Q: The target is a predicted nucleotidyltransferase from Eubacteriales, possibly just one domain of it.

Target sequence: MVQTNAVKENINKLINDLQKKNIRVSYIVLYGSHAKGRAGKDSDIDIAVISPDFGQNPLNDSKVVYKSIFNLDIEPNFDVKTFSLEEFEKNNHYFVKEIKRTGKKIYPSV

Starting nanobody, numbered sequentially: DVQLQASGGGSVQAGGSLRLSCVASQNIEEFQYMGWYRQVPGSQRERVALIRGSSTKKAGSVEGRFTISRDNAKNSIYLQMNNLKPEDSAVYYCRAALMGAYWGQGTQVTVSS

Predicted starting complex, target first:
């Protein structure tokens, strides 16, 4: 089970809120056990948020996204990793490679 | 690296009270938010309550009965659970958000009628 209507709605809410804060969203990638349809007792949905506006301060990038999640009252919870577009495209880091290998881009949609 | 240790679970009759504690391995002021979740066998974990600074959010099913709080000096959050009902029986988990999400081990709450 890759995603539900509730997950899609929550991702759209997150994208809209980030855009209101002038953060462009290039991709959102669903990965990990939820991307493979093998969610066990997981309560978090693993997502990567990729933005050309991220990368200068990774802690602040994470803070902005998690503040939006809290304020938007999103359920089920996301476990979020943030990447700049450049970081994601370079494919030099093991974690980025794993996200690309196992993940499914759910934004942009077709 | 972040460790969360939940405690305070137990057995209680309906109408009773319990107080759950979650102690973090680091300064909880560093987290984006913390919260309590619960899970019955065969179901997904559901949110019970969240806290970020002085702001809180609670599930509708526990409104008026549960209160989440924090104590920065003890690196802890708490869940005060009053007027407990059998449907509140679950494993309760502490969660924190920082640059990712972290889960504690659960503590069992059992409410008998």
């Amino acid at each position: 089970m890759v995603q539900t209507n509730a997950v899609k709605e929550n991702i759209n809410k997150l994208i809209n809120d980030l855009q209101k804060k002038n953060i462009r969203v290039s991709y959102i990638v669903l990965y990990g056990s939820h991307a493979k349809g093998r969610a066990g007792k997981d309560s978090d949905i693993d997502i990567a948020v990729i933005s050309p506006d991220f990368g200068q301060n990774p802690l602040n990038d994470s803070k902005v996204v998690y503040k939006s999640i809290f304020n938007l009252d999103i359920e089920p919870n996301f476990d979020v990793k943030t990447f700049s577009l450049e970081e994601f495209e370079k494919n030099n880091h093991y974690f980025v490679k794993e996200i690309k290998r196992t993940g499914k881009k759910i934004y942009p949609s077709v | 690296d972040v460790q969360l240790q939940a405690s305070g679970g137990g057995s209680v009759q309906a109408g009773g009270s319990l107080r759950l504690s979650c102690v973090a391995s680091q300064n909880i002021e560093e987290f984006q938010y913390m919260g309590w979740y619960r899970q019955v066998p065969g179901s997904q974990r559901e949110r019970v309550a969240l806290i970020r600074g002085s702001s809180t959010k609670k599930a509708g099913s526990v409104e008026g009965r549960f209160t989440i709080s924090r104590d920065n000096a003890k690196n802890s959050i708490y869940l005060q659970m009053n007027n407990l009902k059998p449907e509140d029986s679950a494993v309760y988990y502490c969660r924190a958000a920082l640059m990712g999400a972290y889960w504690g081990q659960g503590t069992q709450v059992t409410v008998s009628s």

Every structure and outcome here is computed, with no measured affinity behind it.

What happens when the binder's CDR3 takes Arg95 to His and Gly100 to Leu?

A: The pair is expected to hurt. Arg95 forms a salt bridge with the target's Asp44, hydrogen bonds to its Phe78 backbone and lies against Asn77. The shorter, mostly neutral histidine makes only a hydrogen bond to Asn77. Leu100 reaches the target's Lys81, but binder Ala101 loses its backbone bond to Asp79. The starting design remains the baseline.

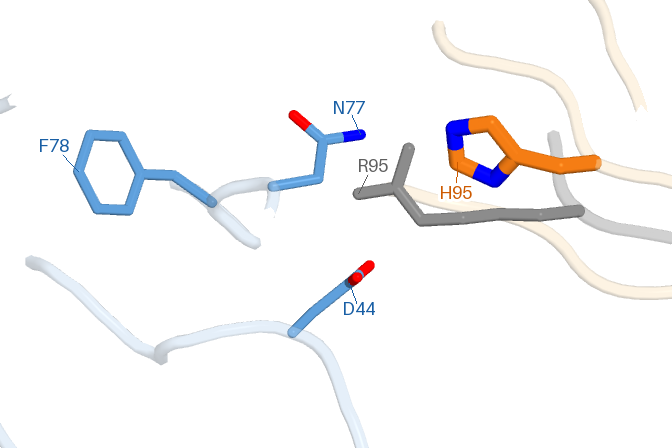
Arg95 to His near Asp44, Asn77 and Phe78, with the old side chain gray, the new one orange and target residues blue. Here and below, any dashes link polar atoms that lie close in one sampled model; the text counts only contacts that most of the models share.

Q: How about Arg52 to Tyr and Lys57 to Glu in CDR2?

A: This is expected to hurt badly. Both original residues rest on the target's Phe70, and Lys57 also touches its Asp73. Glutamate could repel that aspartate, but the variant has no reliable modelled pose, so this is conjecture.

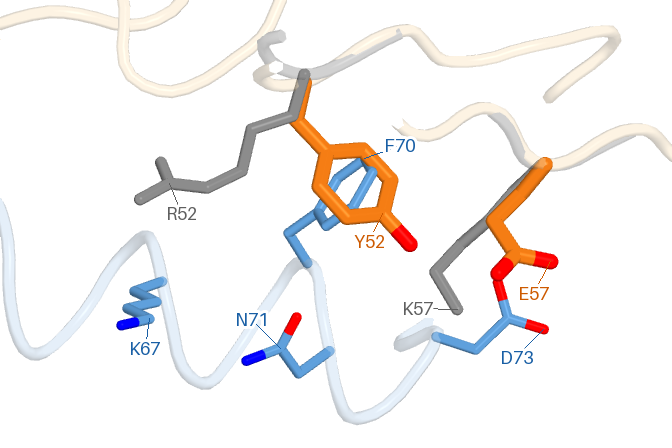
Arg52 to Tyr and Lys57 to Glu, overlaid on the baseline pose near target Lys67, Phe70 and Asp73.

Q: And Tyr33 to Arg in CDR1, with Gly100 to Tyr?

A: These changes are expected to hurt. In the baseline, Tyr33 lies against the target's Tyr66 and Phe70, while Gly100 grazes Tyr66 and the strand from Asp79 to Lys81. The variant cannot be placed with confidence, so contacts offer no explanation.

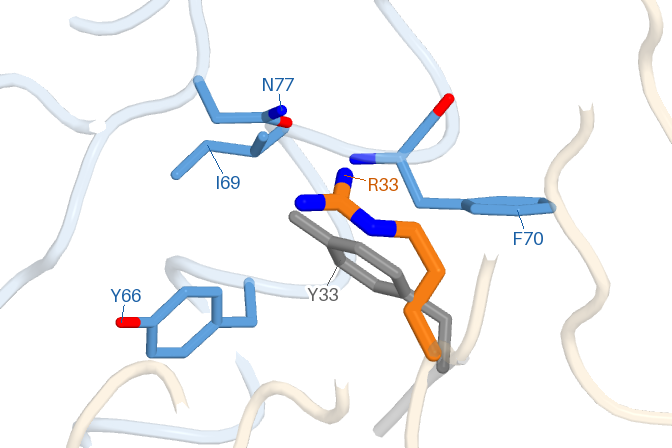
Tyr33 to Arg, overlaid on the baseline pose near target Tyr66 and Phe70.

Q: What do Arg52 to Ser and Ser55 to Asn do?

A: Little difference is expected. Serine removes a positive charge from beside the target's Lys67, though it also gives up contact with that residue. Both positions still touch Phe70. The baseline stays.

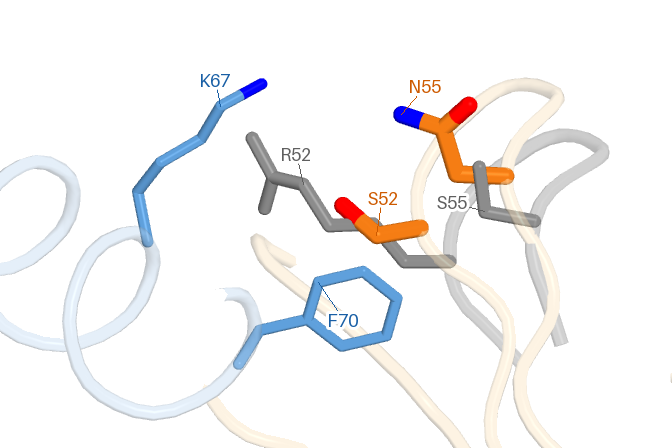
Arg52 to Ser and Ser55 to Asn beside target Lys67 and Phe70.

Q: Suppose Arg52 to Ser comes with Tyr33 to Val?

A: That is expected to help greatly, and it becomes the baseline. Val33 keeps the contacts with the target's Tyr66 and Phe70 using much less bulk. Ser52 hydrogen bonds to Lys67, replacing a likely repulsion, and binder Lys57 gains a salt bridge with Asp73 and a bond to the Asn71 backbone. Smaller side chains may let the binder settle against this helix. Since Ser52 brings no gain alongside Asn55, valine or the combination probably matters.

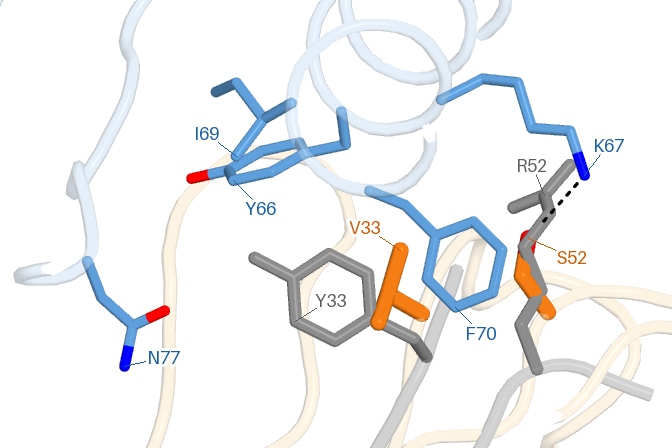
Tyr33 to Val and Arg52 to Ser near target Tyr66, Lys67 and Phe70.

Q: From there, what about Arg95 to Leu and Ala97 to Leu?

A: Expect these to hurt severely. Both leucines touch the target's Pro76, and Leu97 keeps alanine's contact with Tyr66, but the arginine's links to Asp44 and Phe78 vanish. In the binder's framework, Tyr37 loses Asn77 and Arg47 loses its salt bridge with Glu75. New hydrophobic contact seems a poor exchange for this polar network.

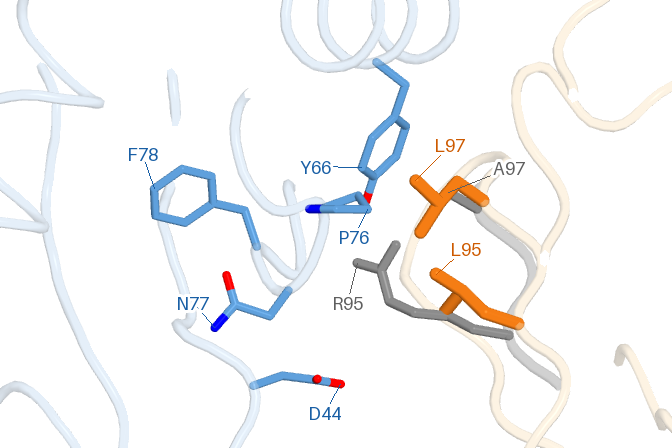
Arg95 to Leu and Ala97 to Leu near target Asp44, Tyr66, Pro76 and Phe78.

Q: How does Arg95 to Ile fare with Leu50 to Val in CDR2?

A: It is expected to hurt a great deal. Val50 still meets the target's Phe70, as leucine does, but Ile95 finds no stable partner. Binder Tyr37 and Arg47 lose the same bonds as in the previous design, which points toward the missing arginine.

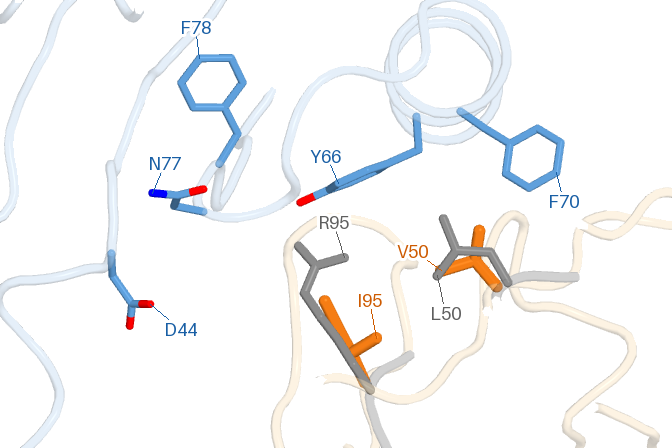
Arg95 to Ile and Leu50 to Val near target Asp44, Phe70 and Asn77.

Q: What about Ser52 to Trp and Ser55 to Phe?

A: The two rings are expected to hurt. Trp52 spreads over the target's Lys63, Tyr66, Lys67 and Phe70, without serine's hydrogen bond, while Phe55 just keeps the Phe70 contact. Binder Gln32 loses its hold on Lys63, Tyr66 and Lys67, so the tryptophan may simply be displacing CDR1.

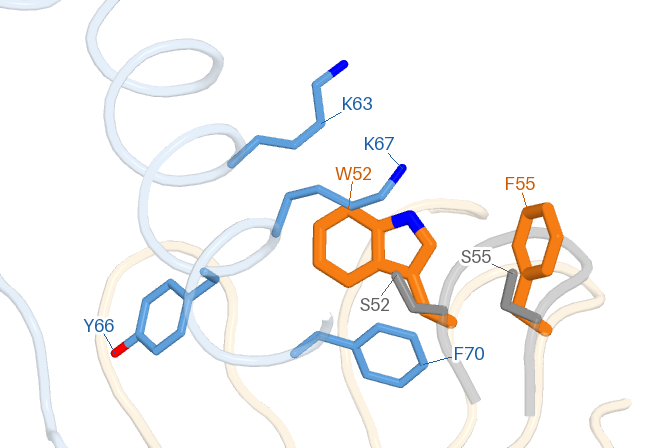
Ser52 to Trp and Ser55 to Phe against target Lys63, Tyr66, Lys67 and Phe70.

Q: And Gln32 to Ala in CDR1, with Leu98 to Tyr in CDR3?

A: Together they are expected to help, and both enter the baseline. Ala32 keeps the target's Lys63 and Tyr66 but lets go of Lys67. Tyr98 retains leucine's contact with Leu59 and backbone bond to Ser62, though not its contact with Lys63. The backbone of binder Glu29 now bonds to Lys63, while Ser52 loses its bond to Lys67. CDR1 may sit better, but neither change can be credited alone.

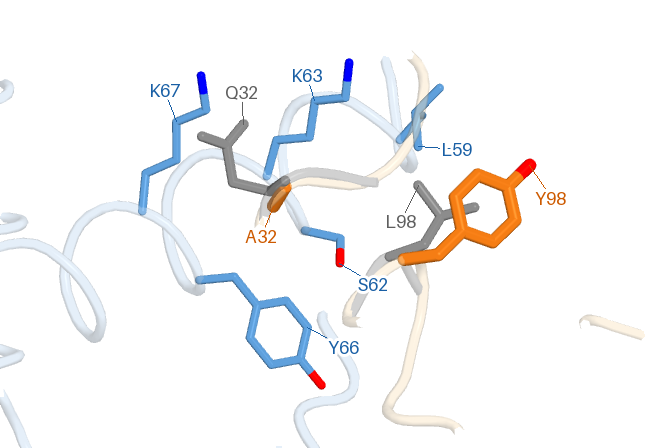
Gln32 to Ala and Leu98 to Tyr near target Leu59, Ser62, Lys63 and Tyr66.

Q: What follows from Ala32 to Tyr and Arg95 to Thr?

A: They are expected to hurt heavily. Tyr32 adds a bond to the target's Leu59 backbone and touches Ser62, but binder Glu29 loses Lys63 and Val33 loses Tyr66. Thr95 only brushes Asn77, leaving the arginine's bonds to Asp44 and Phe78 unmade. Either change could contribute.

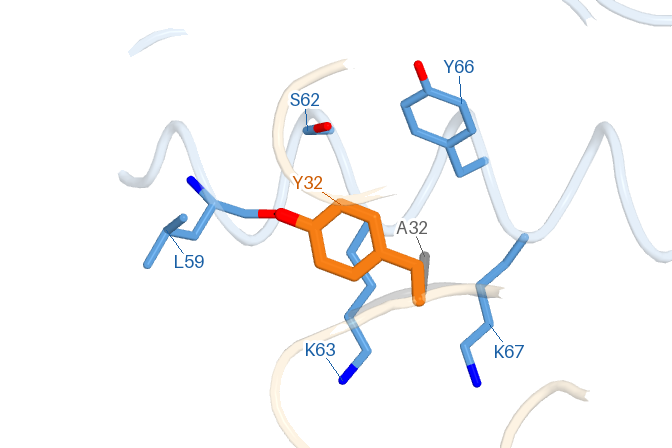
Ala32 to Tyr beside target Leu59, Ser62, Lys63 and Tyr66.

Q: How about Ser52 to Tyr with Lys57 to Asn?

A: This design is expected to hurt binding. Tyr52 adds contact with the target's Lys67, but Asn57 hardly reaches Phe70. Lysine pairs with Asp73 and bonds to the backbone of Phe70 and Asn71 at the helix's end, where a positive charge is generally welcome. Asparagine has neither that reach nor that charge.

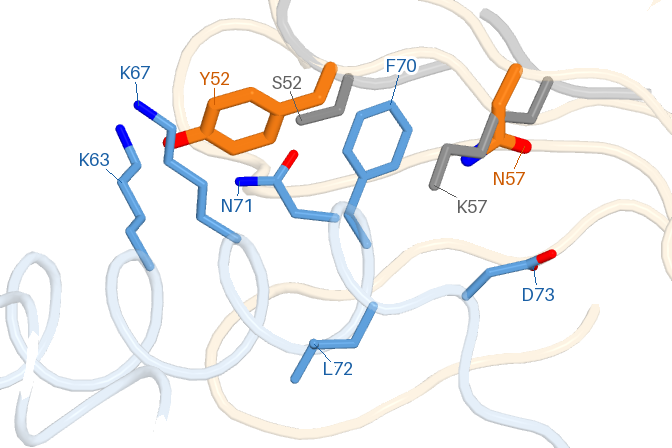
Ser52 to Tyr and Lys57 to Asn near target Lys67, Phe70, Asn71 and Asp73.

Q: What of Glu30 to Asp in CDR1, with Ser55 to Asn?

A: The expected effect is about neutral. Asp30 rests on the target's Leu59, which glutamate only skims, and Asn55 touches Phe70 as serine does. Neither is kept.

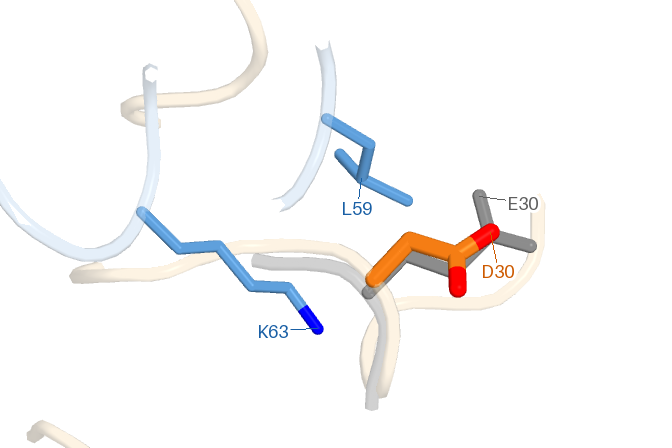
Glu30 to Asp near target Leu59 and Lys63.

Q: And Met99 to Trp plus Gly100 to Val in CDR3?

A: Expect that to hurt. Trp99 covers the same target residues as methionine, Pro58 and Leu59. Val100 touches Lys81 but lacks the backbone bond to Tyr66 that glycine makes in this baseline. Binder Ala32 and Val33 also lose Tyr66, suggesting that added bulk shifts the neighbouring loop.

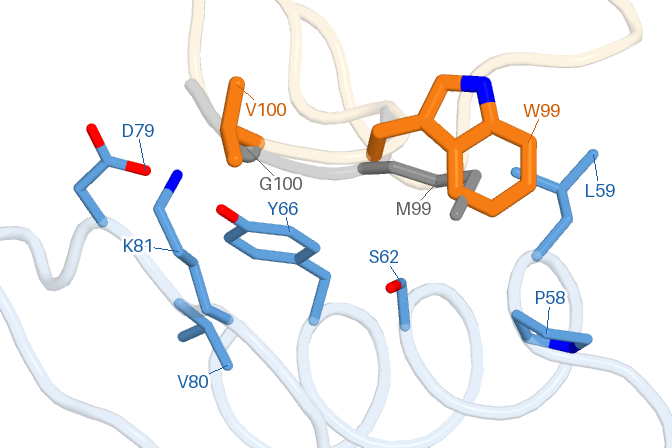
Met99 to Trp and Gly100 to Val near target Pro58, Leu59, Tyr66 and Lys81.

Q: What happens with Phe31 to Gln in CDR1 and Ala101 to Gly in CDR3?

A: The pair is expected to hurt sharply. Gly101 keeps the backbone bonds to the target's Tyr66 and Asp79, but loses alanine's packing against Asp79. Gln31 gains a bond to Lys67, whereas phenylalanine only grazes Lys63, and binder Ala32 loses both its contacts. These shifts do not clearly explain so large a drop; the loops may also become less well supported.

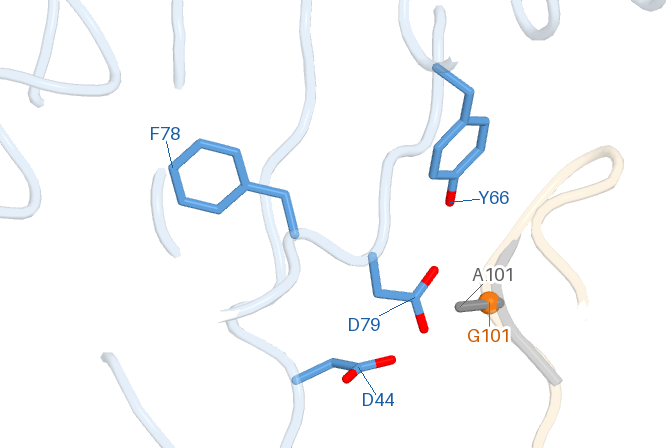
Ala101 to Gly near target Tyr66 and Asp79.

Q: What about Ala101 to Pro, with Thr56 to Ile in CDR2?

A: It is expected to hurt substantially. Position 56 hardly touches the target either way. Pro101 still lies against the target's Asp79, but the backbone bonds to Asp79 and Tyr66 disappear, and binder Ala32 and Val33 lose Tyr66. Proline has no amide hydrogen and restricts the backbone, making it the likelier cause.

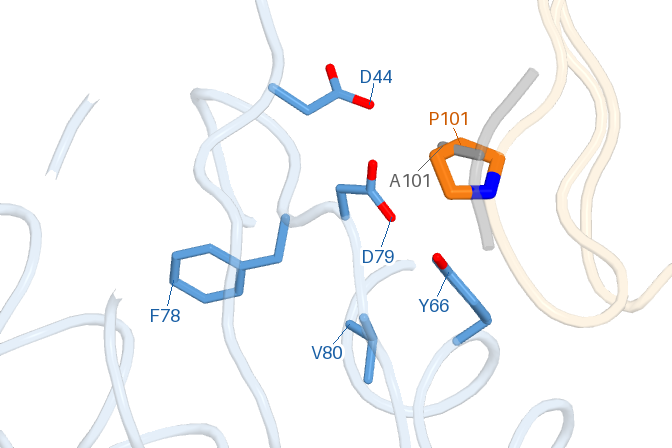
Ala101 to Pro near target Tyr66 and Asp79.

Q: And Val33 to Ser, with Ile51 to Tyr in CDR2?

A: No appreciable difference is expected, so the baseline stands. Ser33 gives up valine's packing on the target's Tyr66 and only skims Phe70, and position 51 stays marginal. Binder Tyr37 gains a bond to Glu75. Being small may matter more at position 33 than being hydrophobic.

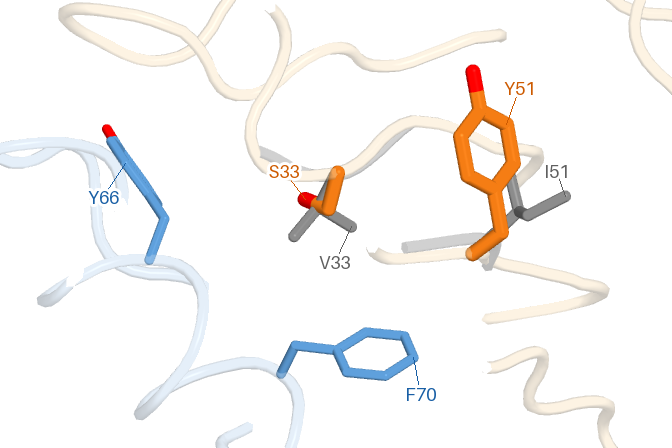
Val33 to Ser and Ile51 to Tyr near target Tyr66 and Phe70.

Q: Which design comes out best overall?

A: The one carrying Gln32 to Ala, Tyr33 to Val, Arg52 to Ser and Leu98 to Tyr. It is predicted to bind far better than the start, with a confidently modelled interface.

Its sequence: DVQLQASGGGSVQAGGSLRLSCVASQNIEEFAVMGWYRQVPGSQRERVALISGSSTKKAGSVEGRFTISRDNAKNSIYLQMNNLKPEDSAVYYCRAAYMGAYWGQGTQVTVSS

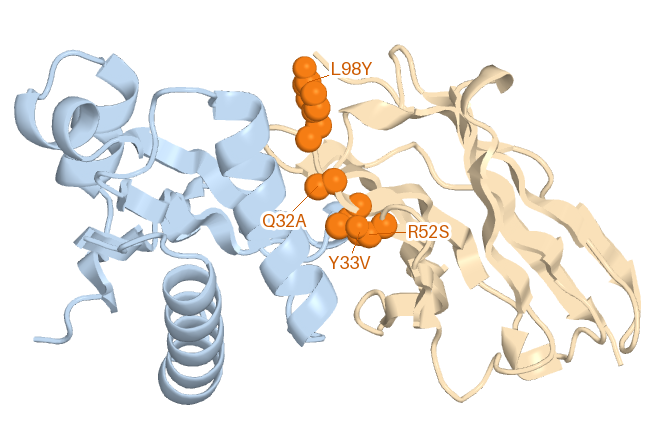
The final complex, with the target pale blue, the binder pale orange and the changed side chains as orange spheres.

Q: What does this target want from a binder?

A: The predictions favor compact side chains at binder positions 32, 33 and 52, facing the target helix that carries Lys63, Tyr66 and Phe70. Around it they favor long, positive ones: Arg95 for the target's Asp44, Lys57 for Asp73, and Arg47 for Asp73 and Glu75. The framework's Tyr37 and Trp103 add hydrogen bonds to the target's Asn77 and Asp44.

In CDR3, the favored design sets Tyr98 and Met99 against the target's Leu59, with little Gly100 and Ala101 offering backbone bonds to Tyr66 and, from Ala101, Asp79.

Because the changes come in pairs, single positions are judged by inference. On that basis, the predictions argue against replacing Arg95 or Lys57, putting large rings at 52, enlarging Gly100, or swapping Ala101 for glycine or proline.